Designing a nanobody against a Novosphingobium gene transfer agent family protein

The target, a gene transfer agent family protein from Novosphingobium: METRINRLFAGEERAFWLPMSRVIAFEREAGCSIFALFYALGENLGAAESGDMVLIGASDARLKQCHSLISNALIGAGESEQEARDLIQTYCFPARPAIHDAALAFQILRAAIYGIQLPEGSKKKADDATLSPS

The starting nanobody, numbered sequentially rather than by an antibody scheme: DVQLVESGGGVVQPGGSLRLSCVASGYDVSNLLIGWYRQAPGKEREKVAHIGMLGRPYYADSAKGRFTISRDESKNTVYLQMNSLRPEDTAAYYCRAIDMLRDAEYWGQGTLVTVSS

This is the structural model for those sequences.
Amino acid sequence: METRINRLFAGEERAFWLPMSRVIAFEREAGCSIFALFYALGENLGAAESGDMVLIGASDARLKQCHSLISNALIGAGESEQEARDLIQTYCFPARPAIHDAALAFQILRAAIYGIQLPEGSKKKADDATLSPS
Amino acid sequence: DVQLVESGGGVVQPGGSLRLSCVASGYDVSNLLIGWYRQAPGKEREKVAHIGMLGRPYYADSAKGRFTISRDESKNTVYLQMNSLRPEDTAAYYCRAIDMLRDAEYWGQGTLVTVSS
Repeated sequence: METRINRLFAGEERAFWLPMSRVIAFEREAGCSIFALFYALGENLGAAESGDMVLIGASDARLKQCHSLISNALIGAGESEQEARDLIQTYCFPARPAIHDAALAFQILRAAIYGIQLPEGSKKKADDATLSPS
Repeated sequence: DVQLVESGGGVVQPGGSLRLSCVASGYDVSNLLIGWYRQAPGKEREKVAHIGMLGRPYYADSAKGRFTISRDESKNTVYLQMNSLRPEDTAAYYCRAIDMLRDAEYWGQGTLVTVSS
């Protein structure tokens, strides 16, 4: 099982990872646990009111929490704090619809909470993501 | 590149059962909003069921009580168990996936279910 993912973000494939120091930083900044945000995002994304496949629902999740999660995951994977801040400011809402930030935050959280299986013959650079300076 | 491949369709008698499979490749099925649609001859395509991002199933009224949708992350597969089949369930069944991160939609090629007396 792997807790790191790679996703297209800001024009290139980037790593996202939440070592414990980044979980602590996120929870301090956001005022909620990674489990609370994961649940709130999961209920919002793909909710249905009448059995239809819908993309929105009621949620306490806030966009600022999604941005803090993405930023901390970039740092956890090796970005500097300043570069992570610049990436969020340049490429996240309002530069793109907020649902993409929510979807990215959800996928980062799913990897952190449940892990992902590595593809056959493929290996992520899991050990490149050292502790971020605080 | 997400690809969806359906299987498990066939011909059954009324009251019979079938299990449809949708195997996803190129993406983790747990990060897709994925479900089943069907289209009977001469009718519009309609939703049958889908699984939310946390694994909660959602059903159209026509499927409730008879059909069960499930997801097996280890096989990257979504299933539709169809019980107590009726002639009006005769249709082509399609798997649909939405990647909300990239705002992309994918359809499988379909699998035919025929319920005939």

No experiments stand behind these structures or binding outcomes; all are predictions.

Design 1. Leu54Ile changes a CDR2 residue that rests against the target's Phe38, Tyr39, Gly42, Glu43 and Phe106. Think of it as a neutral edit for predicted binding. Isoleucine keeps all five neighbors, though the nanobody shifts, and its similar size and hydrophobicity probably suit this aromatic patch equally well. The starting sequence remains the current lead.

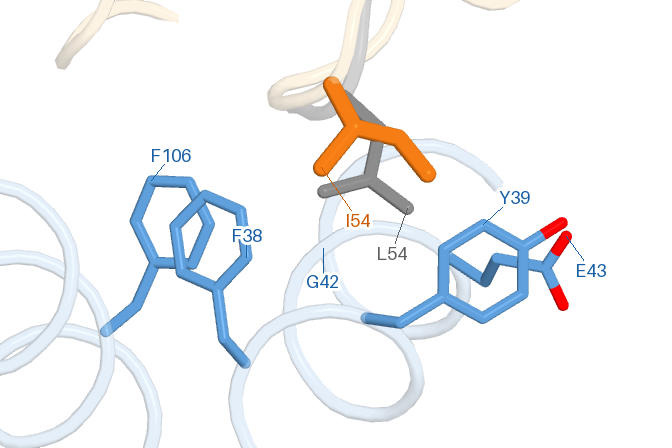
Leu54Ile beside target Phe38, Tyr39 and Phe106, with the old side chain gray, the new one orange and target residues blue. Throughout, dashed lines are the polar contacts of just the one model drawn; the discussion ignores those that don't recur across predictions.

Design 2. Leu101Phe + Arg102Lys alters CDR3. Leu101 contacts the target's Arg7 and Leu104 and hydrogen-bonds through its backbone to target His100, while Arg102 grazes target Leu8 and His100. Quick pass on the pair: it seems to hurt predicted binding badly. No reliable binding pose emerges, so contacts cannot show which replacement is responsible. Both are dropped.

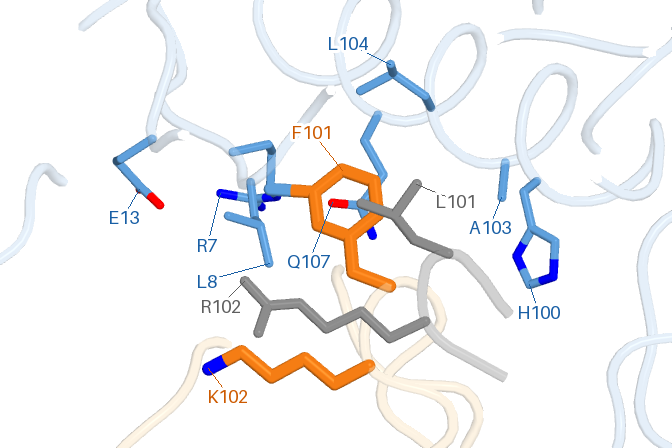
Leu101Phe + Arg102Lys near target Arg7, Leu8, His100 and Leu104.

Design 3. Leu33Ile replaces a CDR1 residue lying against the target's Gly46 and Met53. The predicted consequence is weakened binding. Isoleucine only brushes target Leu45 and Gly46, and the pose moves. Glycine leaves the target helix exposed here, and a side chain that branches nearer its own backbone may cover that surface less well. Leu33 stays.

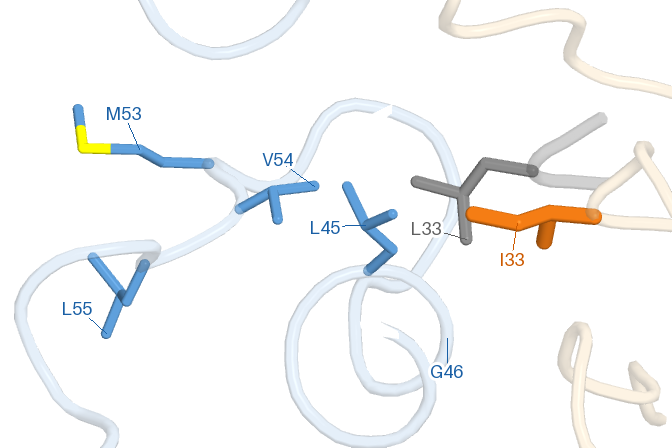
Leu33Ile with target Leu45, Gly46 and Met53.

Design 4. Leu33Tyr + Gly35Leu changes the same leucine, along with a CDR1 glycine that only skims the target's Met53. Think of this pair as a major downgrade to modelled binding. The complex cannot be placed with confidence. Two larger side chains may crowd the interface, although their effects cannot be separated. The current lead stands.

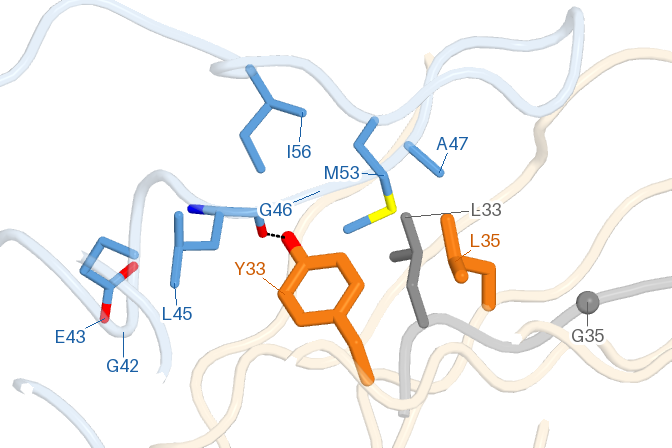
Leu33Tyr + Gly35Leu near target Leu45, Gly46 and Met53.

Design 5. Leu33Pro again replaces the side chain covering target Gly46 and Met53. Quick pass: expected binding appears to suffer greatly. There is no dependable pose to inspect, but proline lacks leucine's reach and constrains the backbone, and either could disturb the fit. It is discarded.

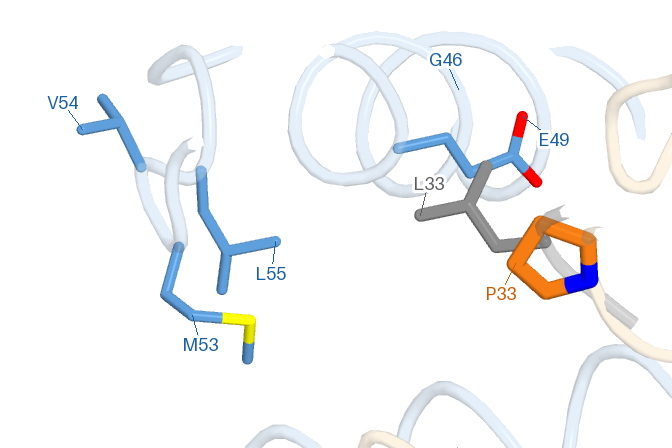
Leu33Pro with target Gly46, Glu49 and Met53.

Design 6. Asn31Asp puts a negative charge on a CDR1 residue that sits against the target's Gln107. The consequence in the model is strengthened binding. Asp31 keeps that contact and forms salt bridges to target Arg7 and Arg110, while the nanobody's Ser30 and Glu73 lose their polar links to Arg110. Pairing with two arginines, at almost no change in size, likely outweighs those losses. This becomes the current lead.

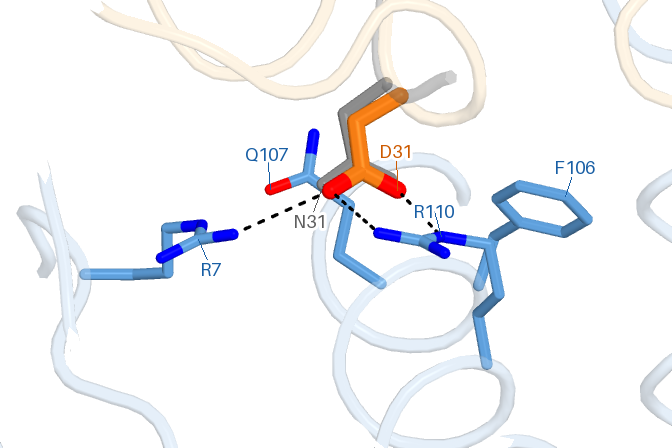
Asn31Asp with target Arg7, Gln107 and Arg110.

Design 7. Leu54Ser puts a small polar residue where leucine meets the target's Phe38, Tyr39, Gly42, Glu43 and Phe106. Think of it as a steep downgrade to predicted binding. No trustworthy pose remains. Since isoleucine is tolerated, the likely problem is lost hydrophobic bulk against the aromatic rings. Leu54 is retained.

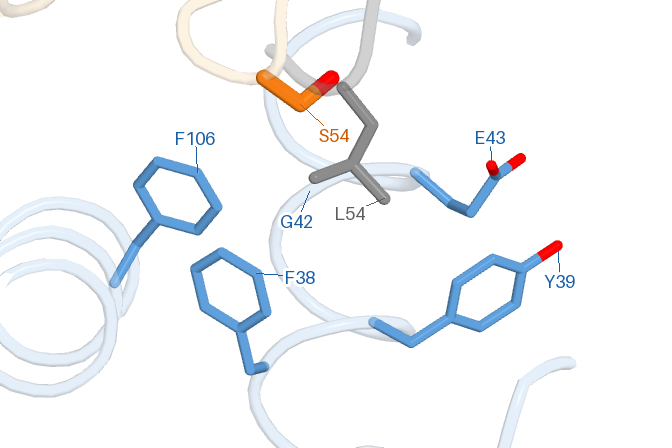
Leu54Ser beside target Phe38, Tyr39 and Phe106.

Design 8. Met100Phe changes a CDR3 residue that touches the target's Leu45 and Ile99, with a backbone hydrogen bond to target His100. Quick pass: it seems to help computed binding. Phe100 keeps these contacts and adds target Ala48, and a shift in pose brings the nanobody's Tyr58 against target Gly46. The broad, rigid ring probably fills this hydrophobic site better than flexible methionine. It joins Asp31 in the current lead.

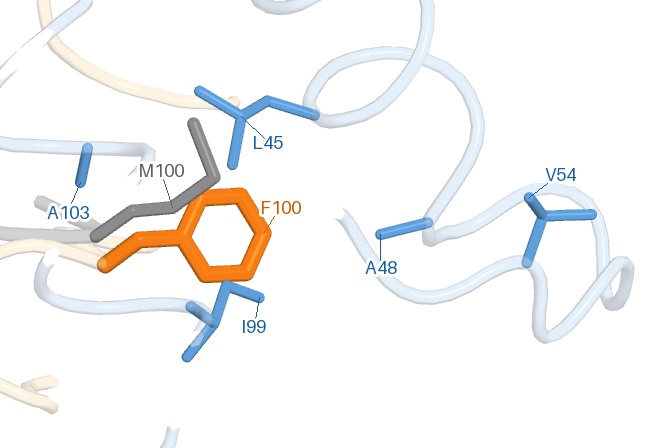
Met100Phe among target Leu45, Ala48 and Ile99.

Design 9. Leu101Tyr revisits the CDR3 residue that lies against target Arg7 and Leu104 and bonds through its backbone to target His100. The expected consequence is preserved binding. Tyrosine holds those contacts and adds a hydrogen bond to the backbone of target Leu8, perhaps only repaying the cost of taking its hydroxyl out of water. A ring evidently can fit here, so ring size alone is unlikely to explain design 2. The current lead keeps Leu101.

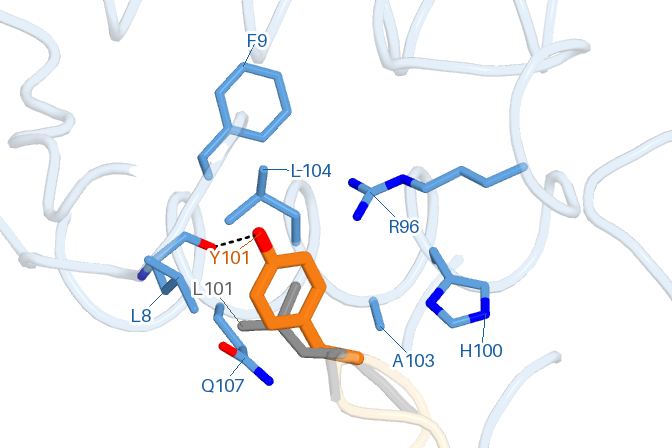
Leu101Tyr near target Leu8, His100 and Leu104.

Design 10. Asp28Arg reverses the charge of a CDR1 residue that forms a salt bridge with the target's Arg110 in the current lead. Think of it as a downgrade to expected binding. Arg28 finds no lasting partner, and the nanobody's Ser30 trades packing against Arg110 for a hydrogen bond to it. Losing the ion pair and bringing like charges together probably explain the decline. Asp28 stays.

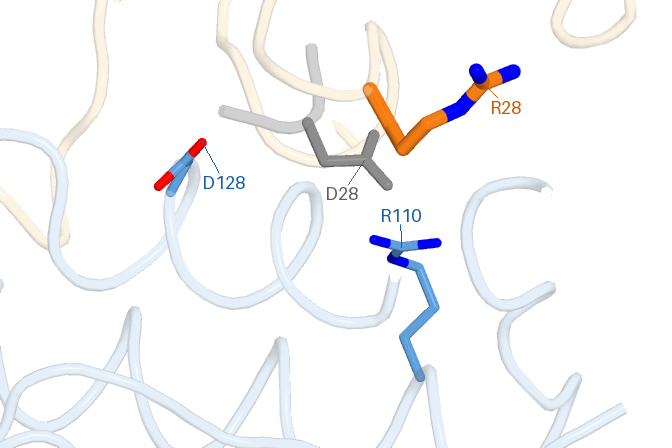
Asp28Arg with target Arg110 and Asp128.

Design 11. Leu33Phe + Tyr58Arg changes two residues that meet target Gly46. Leu33 now also touches target Glu49, and Tyr58, in CDR2, covers target Ala47. Quick pass: modelled binding seems to fall sharply. With no credible pose, neither replacement can be singled out, though both may disrupt the close fit against this helix. Neither is kept.

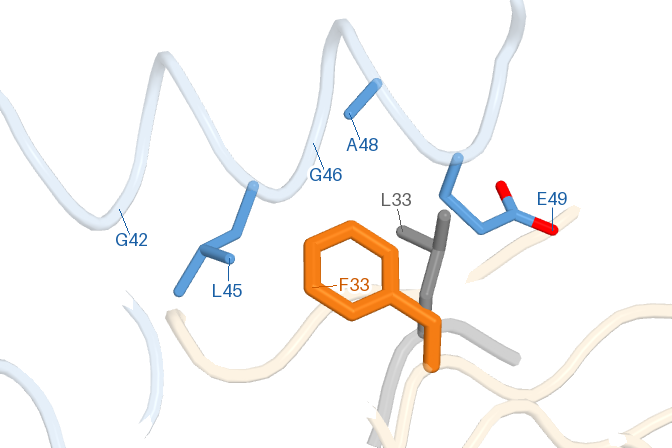
Leu33Phe near target Leu45, Gly46 and Glu49.

Design 12. Tyr27Phe + Leu54Phe removes the hydroxyl from a CDR1 tyrosine that hydrogen-bonds to target Gln107, and enlarges the residue on the target's Phe38, Tyr39 and Phe106 patch. The computed consequence is weaker binding. Phe27 makes no stable contact, while Phe54 keeps all of leucine's neighbors. The lost bond or an awkward fit for the larger ring could be responsible. The current lead is unchanged.

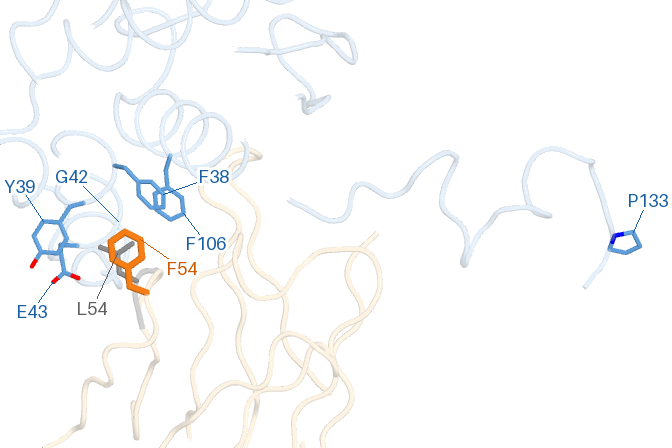
Leu54Phe beside target Phe38, Tyr39 and Phe106.

Design 13. Tyr58Asp replaces the CDR2 ring lying over the target's Gly46 and Ala47. Think of it as a severe downgrade to predicted binding. The model settles on no convincing pose. Aspartate probably cannot cover this flat, nonpolar surface, and it brings negative charge toward a helix that already carries Glu43. Tyr58 remains.

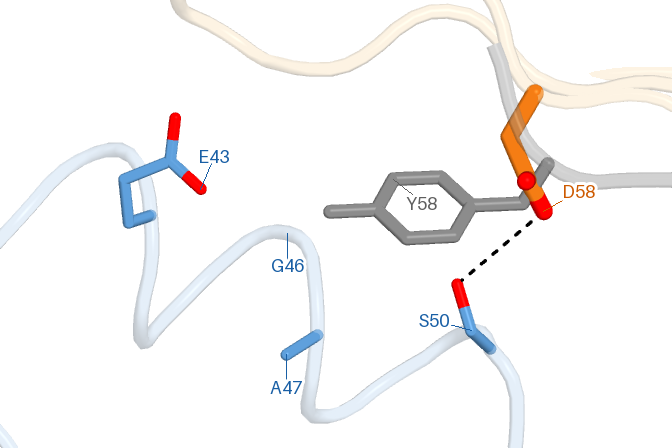
Tyr58Asp with target Glu43, Gly46 and Ala47.

Design 14. Tyr27Arg changes only the CDR1 residue bonded to target Gln107. On a quick pass, it looks binding-neutral in the prediction. The pose shifts, and Arg27 has no persistent target contact. The hydrogen bond therefore seems dispensable, which points tentatively to Phe54 as the difficulty in design 12. The current lead is retained.

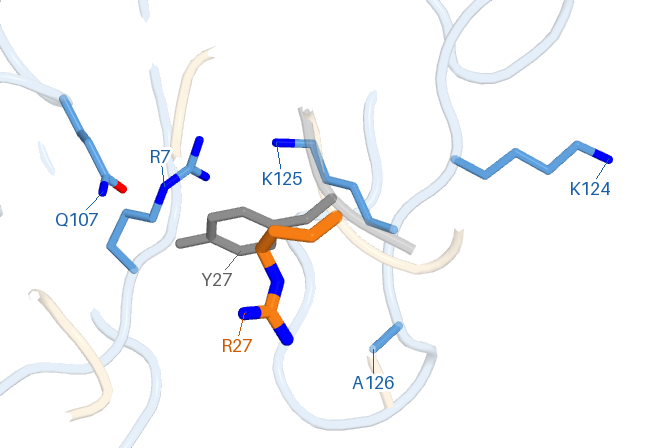
Tyr27Arg near target Arg7 and Gln107.

Design 15. Arg96Lys alters a CDR3 residue that forms a salt bridge with the target's Glu49. The modelled consequence is essentially unchanged binding. Lys96 loses the bridge and just grazes target Ser50. The contacts do not explain the tolerance, though the positive charge is conserved. Arg96 stays in the current lead.

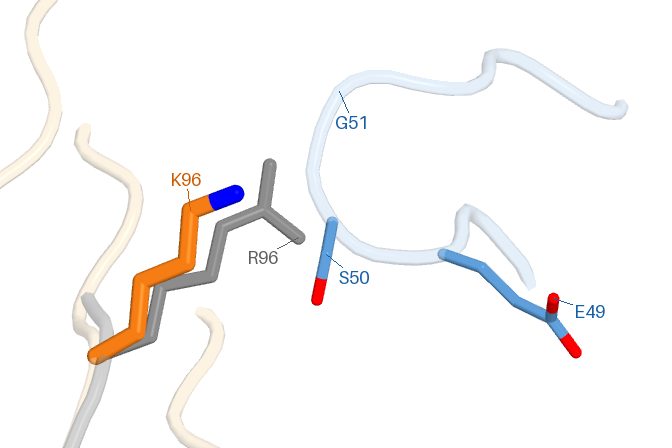
Arg96Lys with target Glu49 and Ser50.

Design 16. Tyr27Asn + Arg102Tyr replaces the tyrosine bonded to target Gln107 and a CDR3 arginine that has no consistent target contact in the current lead. Think of the pair as an upgrade to predicted binding. Asn27 has no regular partner, but Tyr102 settles against target Leu8 and hydrogen-bonds to its backbone. That contact, and the removal of positive charge near target Arg7, could explain the gain, although neither replacement is tested alone. Both are carried forward.

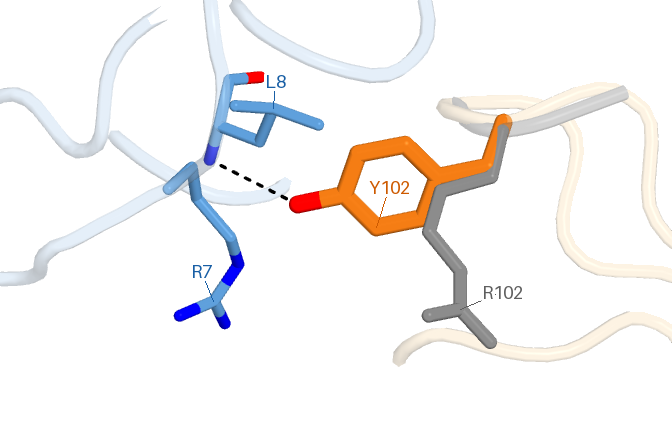
Arg102Tyr beside target Arg7 and Leu8.

The best design overall is design 16, carrying Tyr27Asn + Asn31Asp + Met100Phe + Arg102Tyr. It is predicted to bind far better than the starting nanobody, with a confidently modelled interface.

Its sequence is: DVQLVESGGGVVQPGGSLRLSCVASGNDVSDLLIGWYRQAPGKEREKVAHIGMLGRPYYADSAKGRFTISRDESKNTVYLQMNSLRPEDTAAYYCRAIDFLYDAEYWGQGTLVTVSS

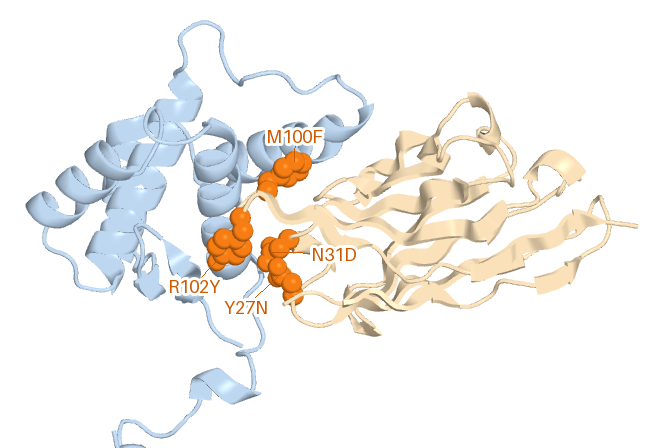
The final complex, with the target pale blue, the nanobody pale orange and side chains that differ from the start as orange spheres.

For this target, the predictions favor close hydrophobic packing along the helix running from Phe38 to Ser50. On the nanobody, that means leucine at 33 and tyrosine at 58 over target Gly46, leucine or isoleucine at 54 against the target's aromatic patch, and phenylalanine at 100 among target Leu45, Ala48 and Ile99.

They also favor aspartates at nanobody positions 28 and 31, facing target Arg110 and, for 31, Arg7. Position 101 accepts leucine or tyrosine, and tyrosine at 102 looks promising against target Leu8, with the caveat that it arrives alongside Asn27. Position 27 appears flexible, and 96 takes arginine or lysine.

The computed results argue against arginine at 28, serine at 54 and aspartate at 58. Above all, they suggest leaving the nanobody's Leu33 alone, since every design that replaces it is predicted to bind less well.